# Mutating a minibinder against a DUF3168 domain-containing protein

The target, a DUF3168 domain-containing protein: MTARDLQIRLQKDLIELFKDRRYKTPDGKMEPVHVFRQNLPKRESEEAEDPFPYITVVLDSGDVKNQRSSHKIAVFFRIGIYDDDLTNQGHASVLEIMEVMQQHYEETNTLGPFAFNDDEDGFAWALQNEQSWPYFFGAVGMTWEAHAPRRKANKFV

The starting minibinder: MTLEEYELALEYAEKAFEKTTTIEEAKALQSKFEKLYVEAGFDFRDLDSLFSIFFRRGWRLWREENQ

The two are predicted to dock like this:
């Protein structure tokens, strides 16, 4: 199964993509986006830092009936931003992250052996509907395709 | 809120979203649950989890309608 490799590649690519942008943390710092795989880390203590700012790369589904090659991997990205500015405009940072991602993956639609399905319906996004100041959330959905020739022996899992 | 109450609330939300069959239903449910969670004072991890449940269902419905 190649989905985990895609997840790792996306994590690394997003870290590089956002390396020069900084966003607020709950403890008053400015940090680049933290990129997690699948889940937010568990908090080990009350003094542990909150995860903001973050993107979590989440595997949603994949084609597991692949005797040969072509299969799709649905990946979504959870975006979390902390912004305590009283203007209540933290959604703008979420939008920036999504827009940077969209431009990047529409321009560079391959990542190693994987290709982003970039037709008109290939980049989905949403913002939360209700206000939850100082926390702001969004999500992105992308479908990726794996290239051949994976197929001789049996699946790697 | 107790851990048990949190787990039951999230399970309730998951079950509710599983019953939606259109994007419009999912979006309406998103607004309903987000309002309830904010009014109940749930923390950011709860809101993130709720949003994930919504987005997973809504995006699947979107793909089905646009395929």
């Amino acid at each position: 199964m190649t989905a985990r490799d895609l997840q790792i590649r996306l994590q690394k690519d997003l870290i590089e993509l956002f390396k020069d942008r900084r966003y607020k943390t709950p403890d008053g710092k400015m940090e680049p986006v933290h990129v997690f795989r699948q889940n937010l880390p568990k908090r080990e203590s009350e003094e542990a830092e909150d995860p903001f700012p973050y993107i979590t790369v989440v595997l949603d589904s994949g084609d597991v009936k692949n005797q040969r090659s072509s299969h799709k991997i649905a990946v979504f990205f959870r975006i979390g931003i902390y912004d305590d500015d009283l203007t209540n405009q933290g959604h703008a940072s979420v939008l920036e992250i999504m827009e940077v991602m969209q431009q990047h993956y529409e321009e560079t639609n391959t990542l190693g052996p994987f290709a982003f399905n970039d037709d008109e319906d290939g980049f989905a996004w949403a913002l939360q509907n209700e206000q939850s100041w100082p926390y702001f959330f969004g999500a992105v959905g992308m479908t990726w395709e794996a290239h051949a020739p994976r197929r001789k022996a049996n699946k790697f899992v | 809120m107790t851990l048990e109450e949190y787990e039951l609330a999230l399970e309730y939300a998951e079950k509710a979203f599983e019953k939606t069959t259109t994007i419009e239903e999912a979006k309406a449910l998103q607004s309903k649950f987000e309002k309830l969670y904010v009014e109940a004072g749930f923390d950011f991890r709860d809101l993130d989890s709720l949003f994930s449940i919504f987005f997973r269902r809504g995006w699947r419905l979107w793909r089905e309608e646009n395929q």

All structures and effects on binding described here were computed rather than measured, and should be read as plausible estimates.

## 1. F44W, F51H and W59Y

Three aromatic residues in the binder's third helix were mutated. F44 had rested against the target's D50–F52 loop and Y135, F51 against target A126–Q128 and F137–A139, and W59 against target A74–F76, A124, G141 and M142.

The candidate was predicted to bind worse than the starting design. W44 reached more of the target and Y59 hydrogen-bonded to target T143, but H51 made only glancing contact. Lost packing at position 51 may have outweighed any gains.

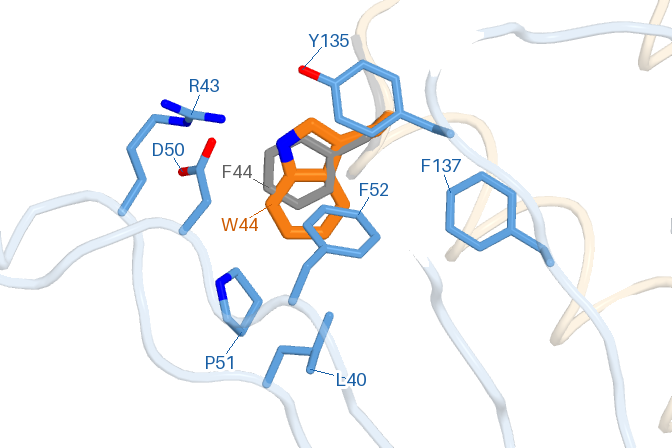
F44W near target L40, D50, F52 and Y135, with the old side chain in gray, the new one in orange and target residues in blue. Here and below, any dashes link polar atoms that lie close in one sampled model; the text follows the consensus of the predictions, so the two can differ.

## 2. F51E

Binder F51, which lay across target strand residues including A126, F137, G138 and A139, became glutamate.

Predicted binding was far worse, and the binder could not be placed reliably on the target. Alanine and glycine leave a flat surface that a ring can cover. A carboxylate there would probably shed its water without finding a compensating charge.

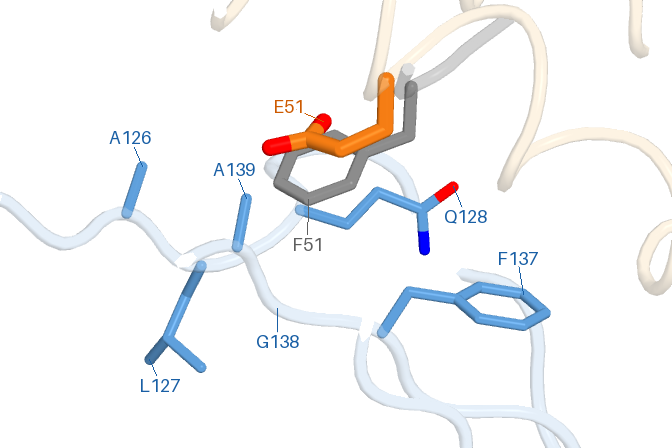
F51E with target A126–Q128 and F137–A139.

## 3. Q30F

Q30, in the binder's second helix, had hydrogen-bonded to target N129 and the backbone of L127 before it was mutated to phenylalanine.

This candidate was predicted to bind worse. F30 leaned on target Q128, but both hydrogen bonds disappeared, as did those from binder S31 and E34 to target N129. This strand edge and loop seemed to prefer a partner able to form hydrogen bonds.

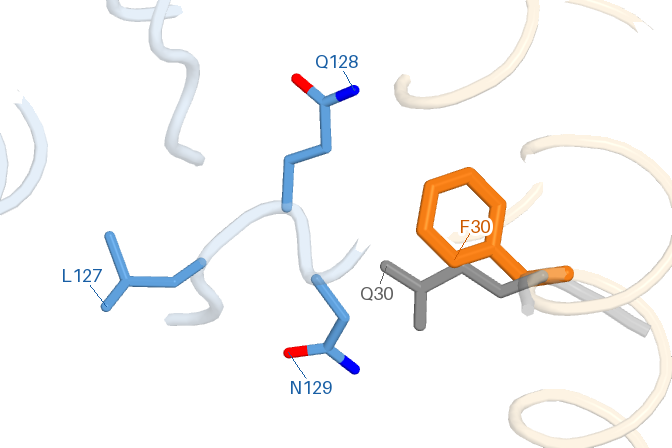
Q30F beside target L127, Q128 and N129.

## 4. R63Y

Tyrosine replaced binder R63, which had formed a salt bridge with target D60 from late in the third helix.

The mutant was expected to bind worse. Y63 settled against target D121, and the salt bridge was gone. A neutral ring was probably a poorer match than arginine for these acidic surroundings.

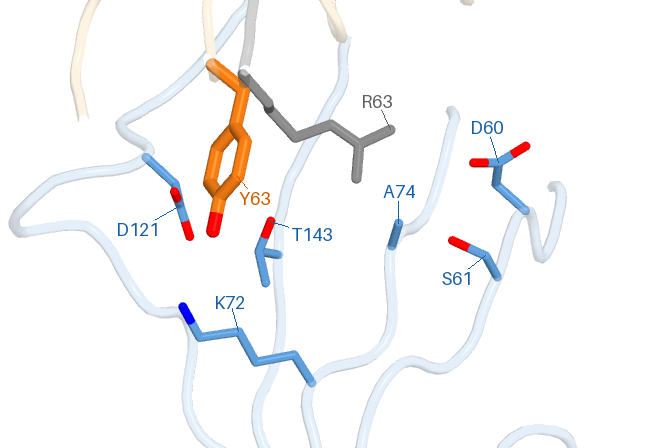
R63Y near target D60, D121 and T143.

## 5. D48M and W59M

Two third-helix residues became methionine. Binder D48 had made a hydrogen bond to target Y54 and a salt bridge to R78, while binder W59 had covered the target strands around F76 and G141.

The candidate was predicted to bind far worse, and no dependable complex emerged. Flexible methionine offers neither a charge nor a broad ring, so either substitution could have been responsible.

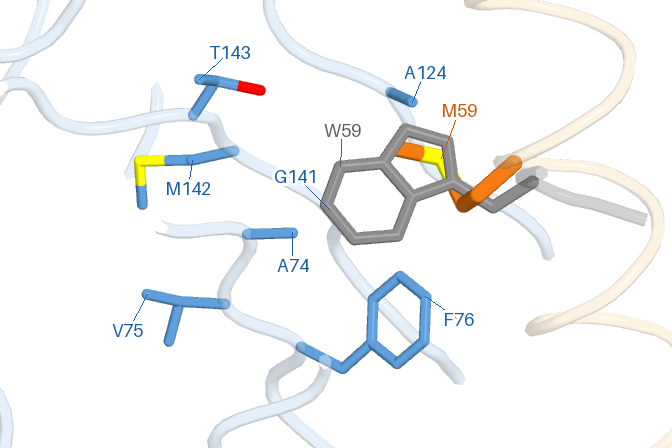
W59M among target A74, F76, A124 and G141.

## 6. Q30S, F51W and R56V

Binder Q30 had bonded to target L127 and N129, and F51 had covered the patch around target G138. R56, also in the third helix, had touched target F76 and paired with D60.

Together, the mutations made predicted binding worse. S30 bonded only to target N129, and V56 kept target F76 but lost D60. W51 hydrogen-bonded to the target's G138 backbone but left F137. The shorter side chains may have given up more than the larger ring supplied.

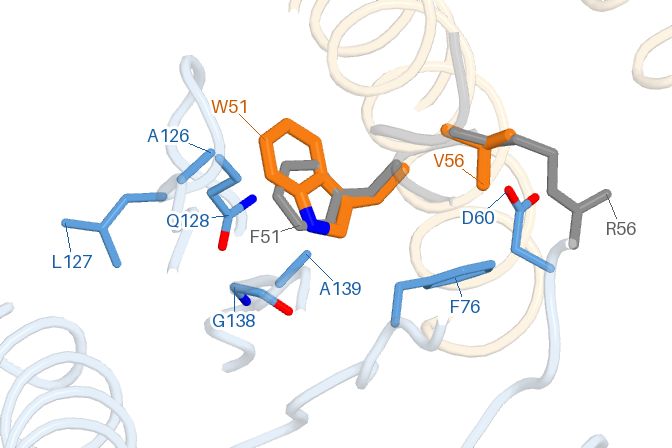
F51W and R56V with target D60, F76, A126 and G138.

## 7. V38I, F44H and F51E

V38, in the binder's second helix, had touched target S132. Binder F44 had met the target's D50–F52 loop, and F51 the strands around target G138.

This combination was predicted to bind far worse, with no trustworthy placement of the binder. F51E alone had done the same, so it was a likely cause, and little could be learned about its companions.

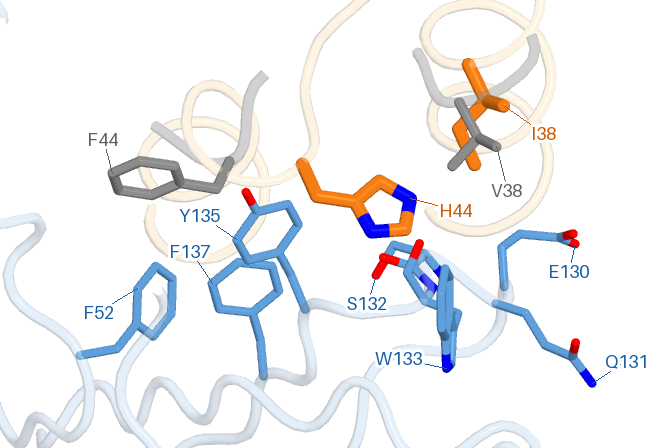
F44H and V38I, overlaid on the earlier design's pose, near target F52, S132 and Y135.

## 8. F55V

Valine replaced F55 in the middle of the binder's third helix, where the ring had spanned target F76, W125, A126 and A139–G141.

The candidate was predicted to bind worse. V55 reached only target F76 and A139, and binder neighbours F51 and W59 also lost contacts. Being hydrophobic was apparently not enough without the size to span the strands.

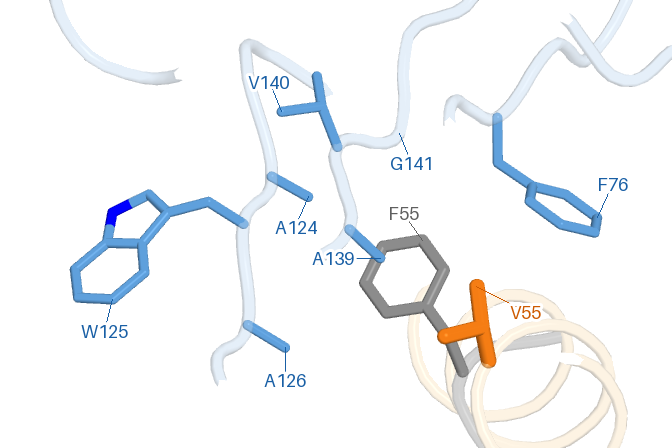
F55V facing target F76, W125, A126 and A139.

## 9. F44I and D48L

Aliphatic side chains replaced binder F44, which had touched target D50–F52 and Y135, and binder D48, the partner of target Y54 and R78.

Binding was computed to be worse. I44 left the loop, touching only target S132 and Y135. L48 lay against target R78 and F137 but could form neither the salt bridge nor the hydrogen bond. Both losses plausibly contributed.

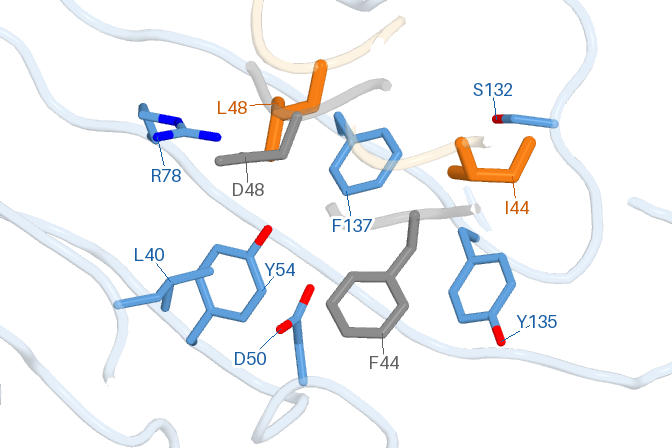
F44I and D48L with target D50, Y54, R78 and Y135.

## 10. F55Y and W59N

Binder F55 and W59, a helical turn apart, had shared the surface around target F76 and G141. They became tyrosine and asparagine, respectively.

The pair was predicted to bind far worse, leaving no reliable structure to inspect. Removing a large ring while adding polar groups probably spoiled the fit to this largely nonpolar patch.

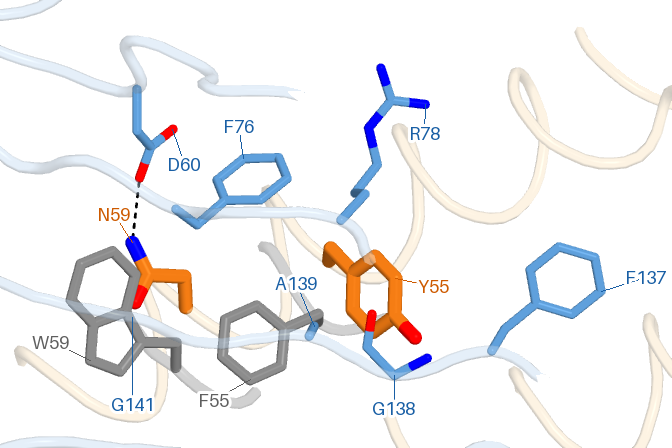
F55Y and W59N near target F76, A139 and G141.

## 11. F51H

Histidine alone now replaced binder F51, which had covered target A126–Q128 and F137–A139.

This candidate was predicted to bind worse. H51 retained only target F137, suggesting that a smaller, more polar ring could not cover the patch. The mutation may therefore also have held back the first candidate.

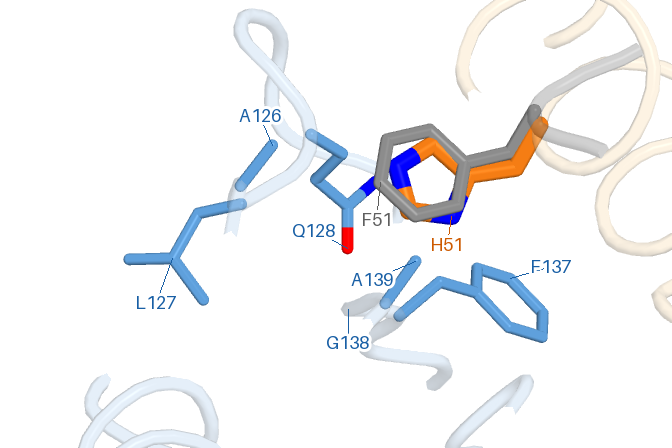
F51H with target A126–Q128 and F137–A139.

## 12. L47R and R63V

In the binder's third helix, L47 had touched target F137, and R63 had paired with target D60.

With both mutated, predicted binding was worse and the binder shifted. R47 sat close to target R43, while V63 only brushed target T143. Repulsion between the arginines and loss of the salt bridge were both plausible causes.

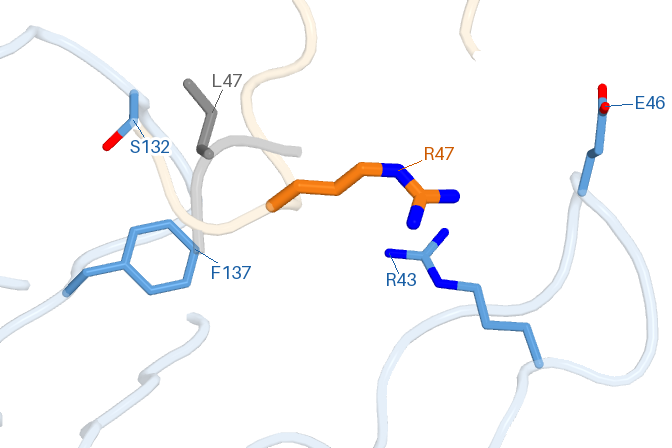
L47R near target R43, E46, S132 and F137.

## 13. F44W

Binder F44, which had rested on target D50–F52 and Y135, became tryptophan, this time on its own.

The candidate was predicted to bind better and became the best design so far. W44 kept those contacts, added target L40, Y54 and F137, and hydrogen-bonded to D50. The larger ring seemed to fill this aromatic corner more completely, a benefit that the accompanying mutations had masked in the first candidate.

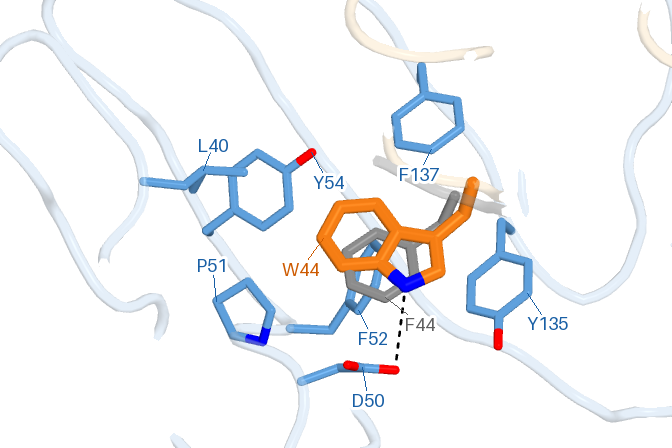
F44W among target L40, D50, F52, Y54 and F137.

## 14. R45K

With W44 carried forward, the adjacent binder R45 became lysine. The arginine had hydrogen-bonded to the backbone of target P41 while lying near target R43.

The mutant was expected to bind worse. K45 lost the hydrogen bond yet remained near R43, so it probably kept the repulsion without the compensation.

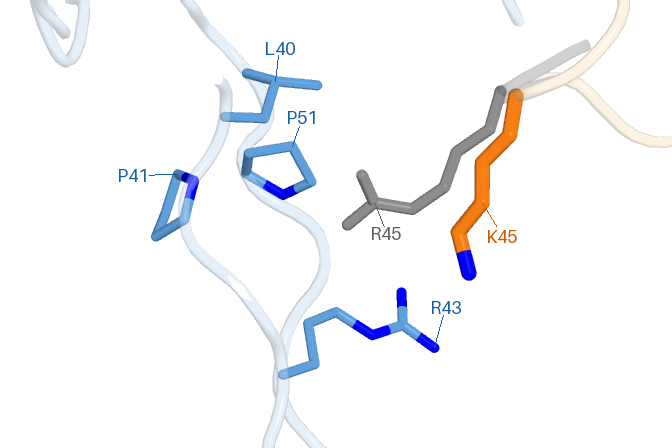
R45K beside target L40, P41, R43 and P51.

## 15. L36E, D48E and W59Y

Binder L36, in the second helix, had made no lasting target contact. D48 had engaged target Y54, R78 and F137, and W59 had covered target A74–F76, G141 and M142.

This candidate was predicted to bind better, and all three mutations joined W44 in the best design so far. E48 preserved the polar bonds and added packing against target Y54. Y59 stayed on target F76 and G141 while hydrogen-bonding to the side chain and backbone of T143. Elsewhere, binder R63 paired with target D121, R45 lost its bond to target P41, and E36 remained uninvolved. The gains at 48 and 59 were plausible explanations, though neither was tested alone.

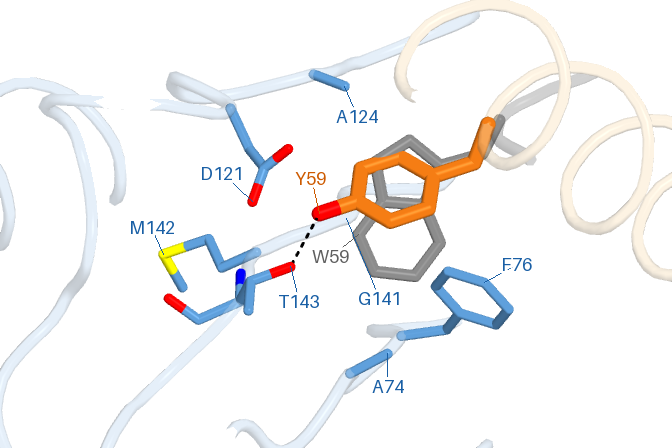
W59Y with target F76, A124, G141 and T143.

## 16. F55Y, Y59N and R63K

Binder F55 had spanned target F76, A124–A126 and A139–G141. Y59 had bonded to target T143, and R63 had formed a salt bridge with target D121.

Predicted binding was far worse than for the best design so far. Y55 kept most of the packing and added hydrogen bonds to the target backbone, but N59 merely grazed target A124, and K63 touched D121 without a salt bridge. As in candidate 10, losing the ring at 59 was a likely cause, although a cost from burying the Y55 hydroxyl could not be excluded.

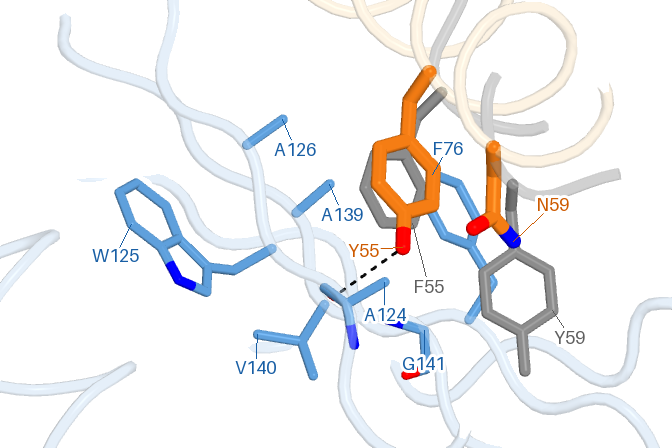
F55Y and Y59N facing target F76, A124–A126 and A139–G141.

## 17. W44M, F55W and Y59F

Binder W44 had filled the corner by target F52, F55 had covered the strands around target A139, and Y59 had bonded to target T143.

The candidate was predicted to bind far worse. M44 touched only target S132 and Y135. W55, despite its size, lost target W125, V140 and G141, while F59 lacked the hydroxyl needed for the T143 bonds. The damage may have accumulated across all three sites.

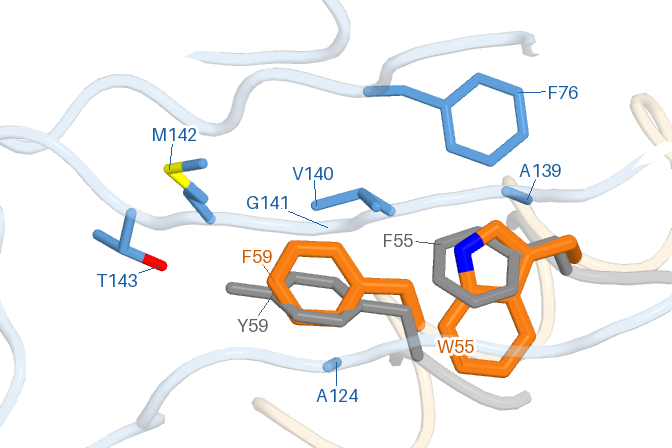
F55W and Y59F near target F76, A124, G141 and T143.

## 18. I23V and N66R

Neither I23, in the binder's second helix, nor N66, at the end of its third, had been in sustained contact with the target.

The double mutant was predicted to bind better, and both mutations were kept. V23 still made no stable contact, and R66 only skimmed the target's acidic D118–G122 stretch. Longer-range charge attraction may have helped, but the contacts did not clearly explain the gain.

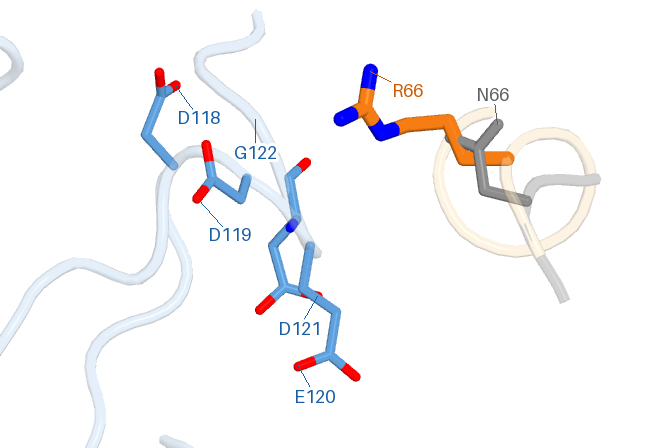
N66R beside target D118–G122.

## What the predictions favored

Candidate 18 was the best design overall, carrying I23V, L36E, F44W, D48E, W59Y and N66R. It was predicted to bind far better than the starting design, with a confidently modelled interface.

Final sequence: MTLEEYELALEYAEKAFEKTTTVEEAKALQSKFEKEYVEAGFDWRDLESLFSIFFRRGYRLWREERQ

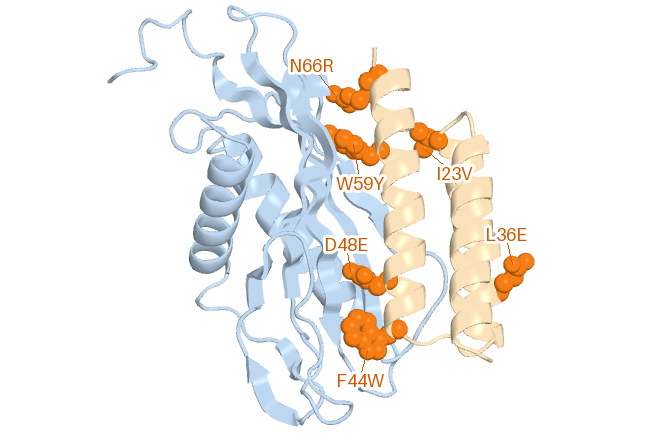
The whole final complex, with the target in pale blue, the binder in pale orange and the mutated side chains as orange spheres.

The predictions favored a row of aromatic side chains along the binder's third helix. Tryptophan at 44 filled the corner beside the target's D50–F52 loop, and phenylalanines at 51 and 55 covered the flat strands. Position 59 suited a large ring, with tyrosine also able to bond to target T143.

Around that row, they favored an acidic residue at 48 for target Y54 and R78, and arginines at 56, 60 and 63 toward the acidic surface around target D60 and D121. Arginine was also preferred to lysine at 45. In the second helix, binder Q30, S31 and E34 supplied hydrogen bonds to target L127–E130.

The predictions argued against charged or polar side chains at 51, smaller ones at 44 or 55, and hydrophobic replacements for the polar contacts at 30, 48 and 63. Candidates with no ring at 59, or with arginine at 47 near target R43, also fared poorly, though those mutations were only tried alongside others.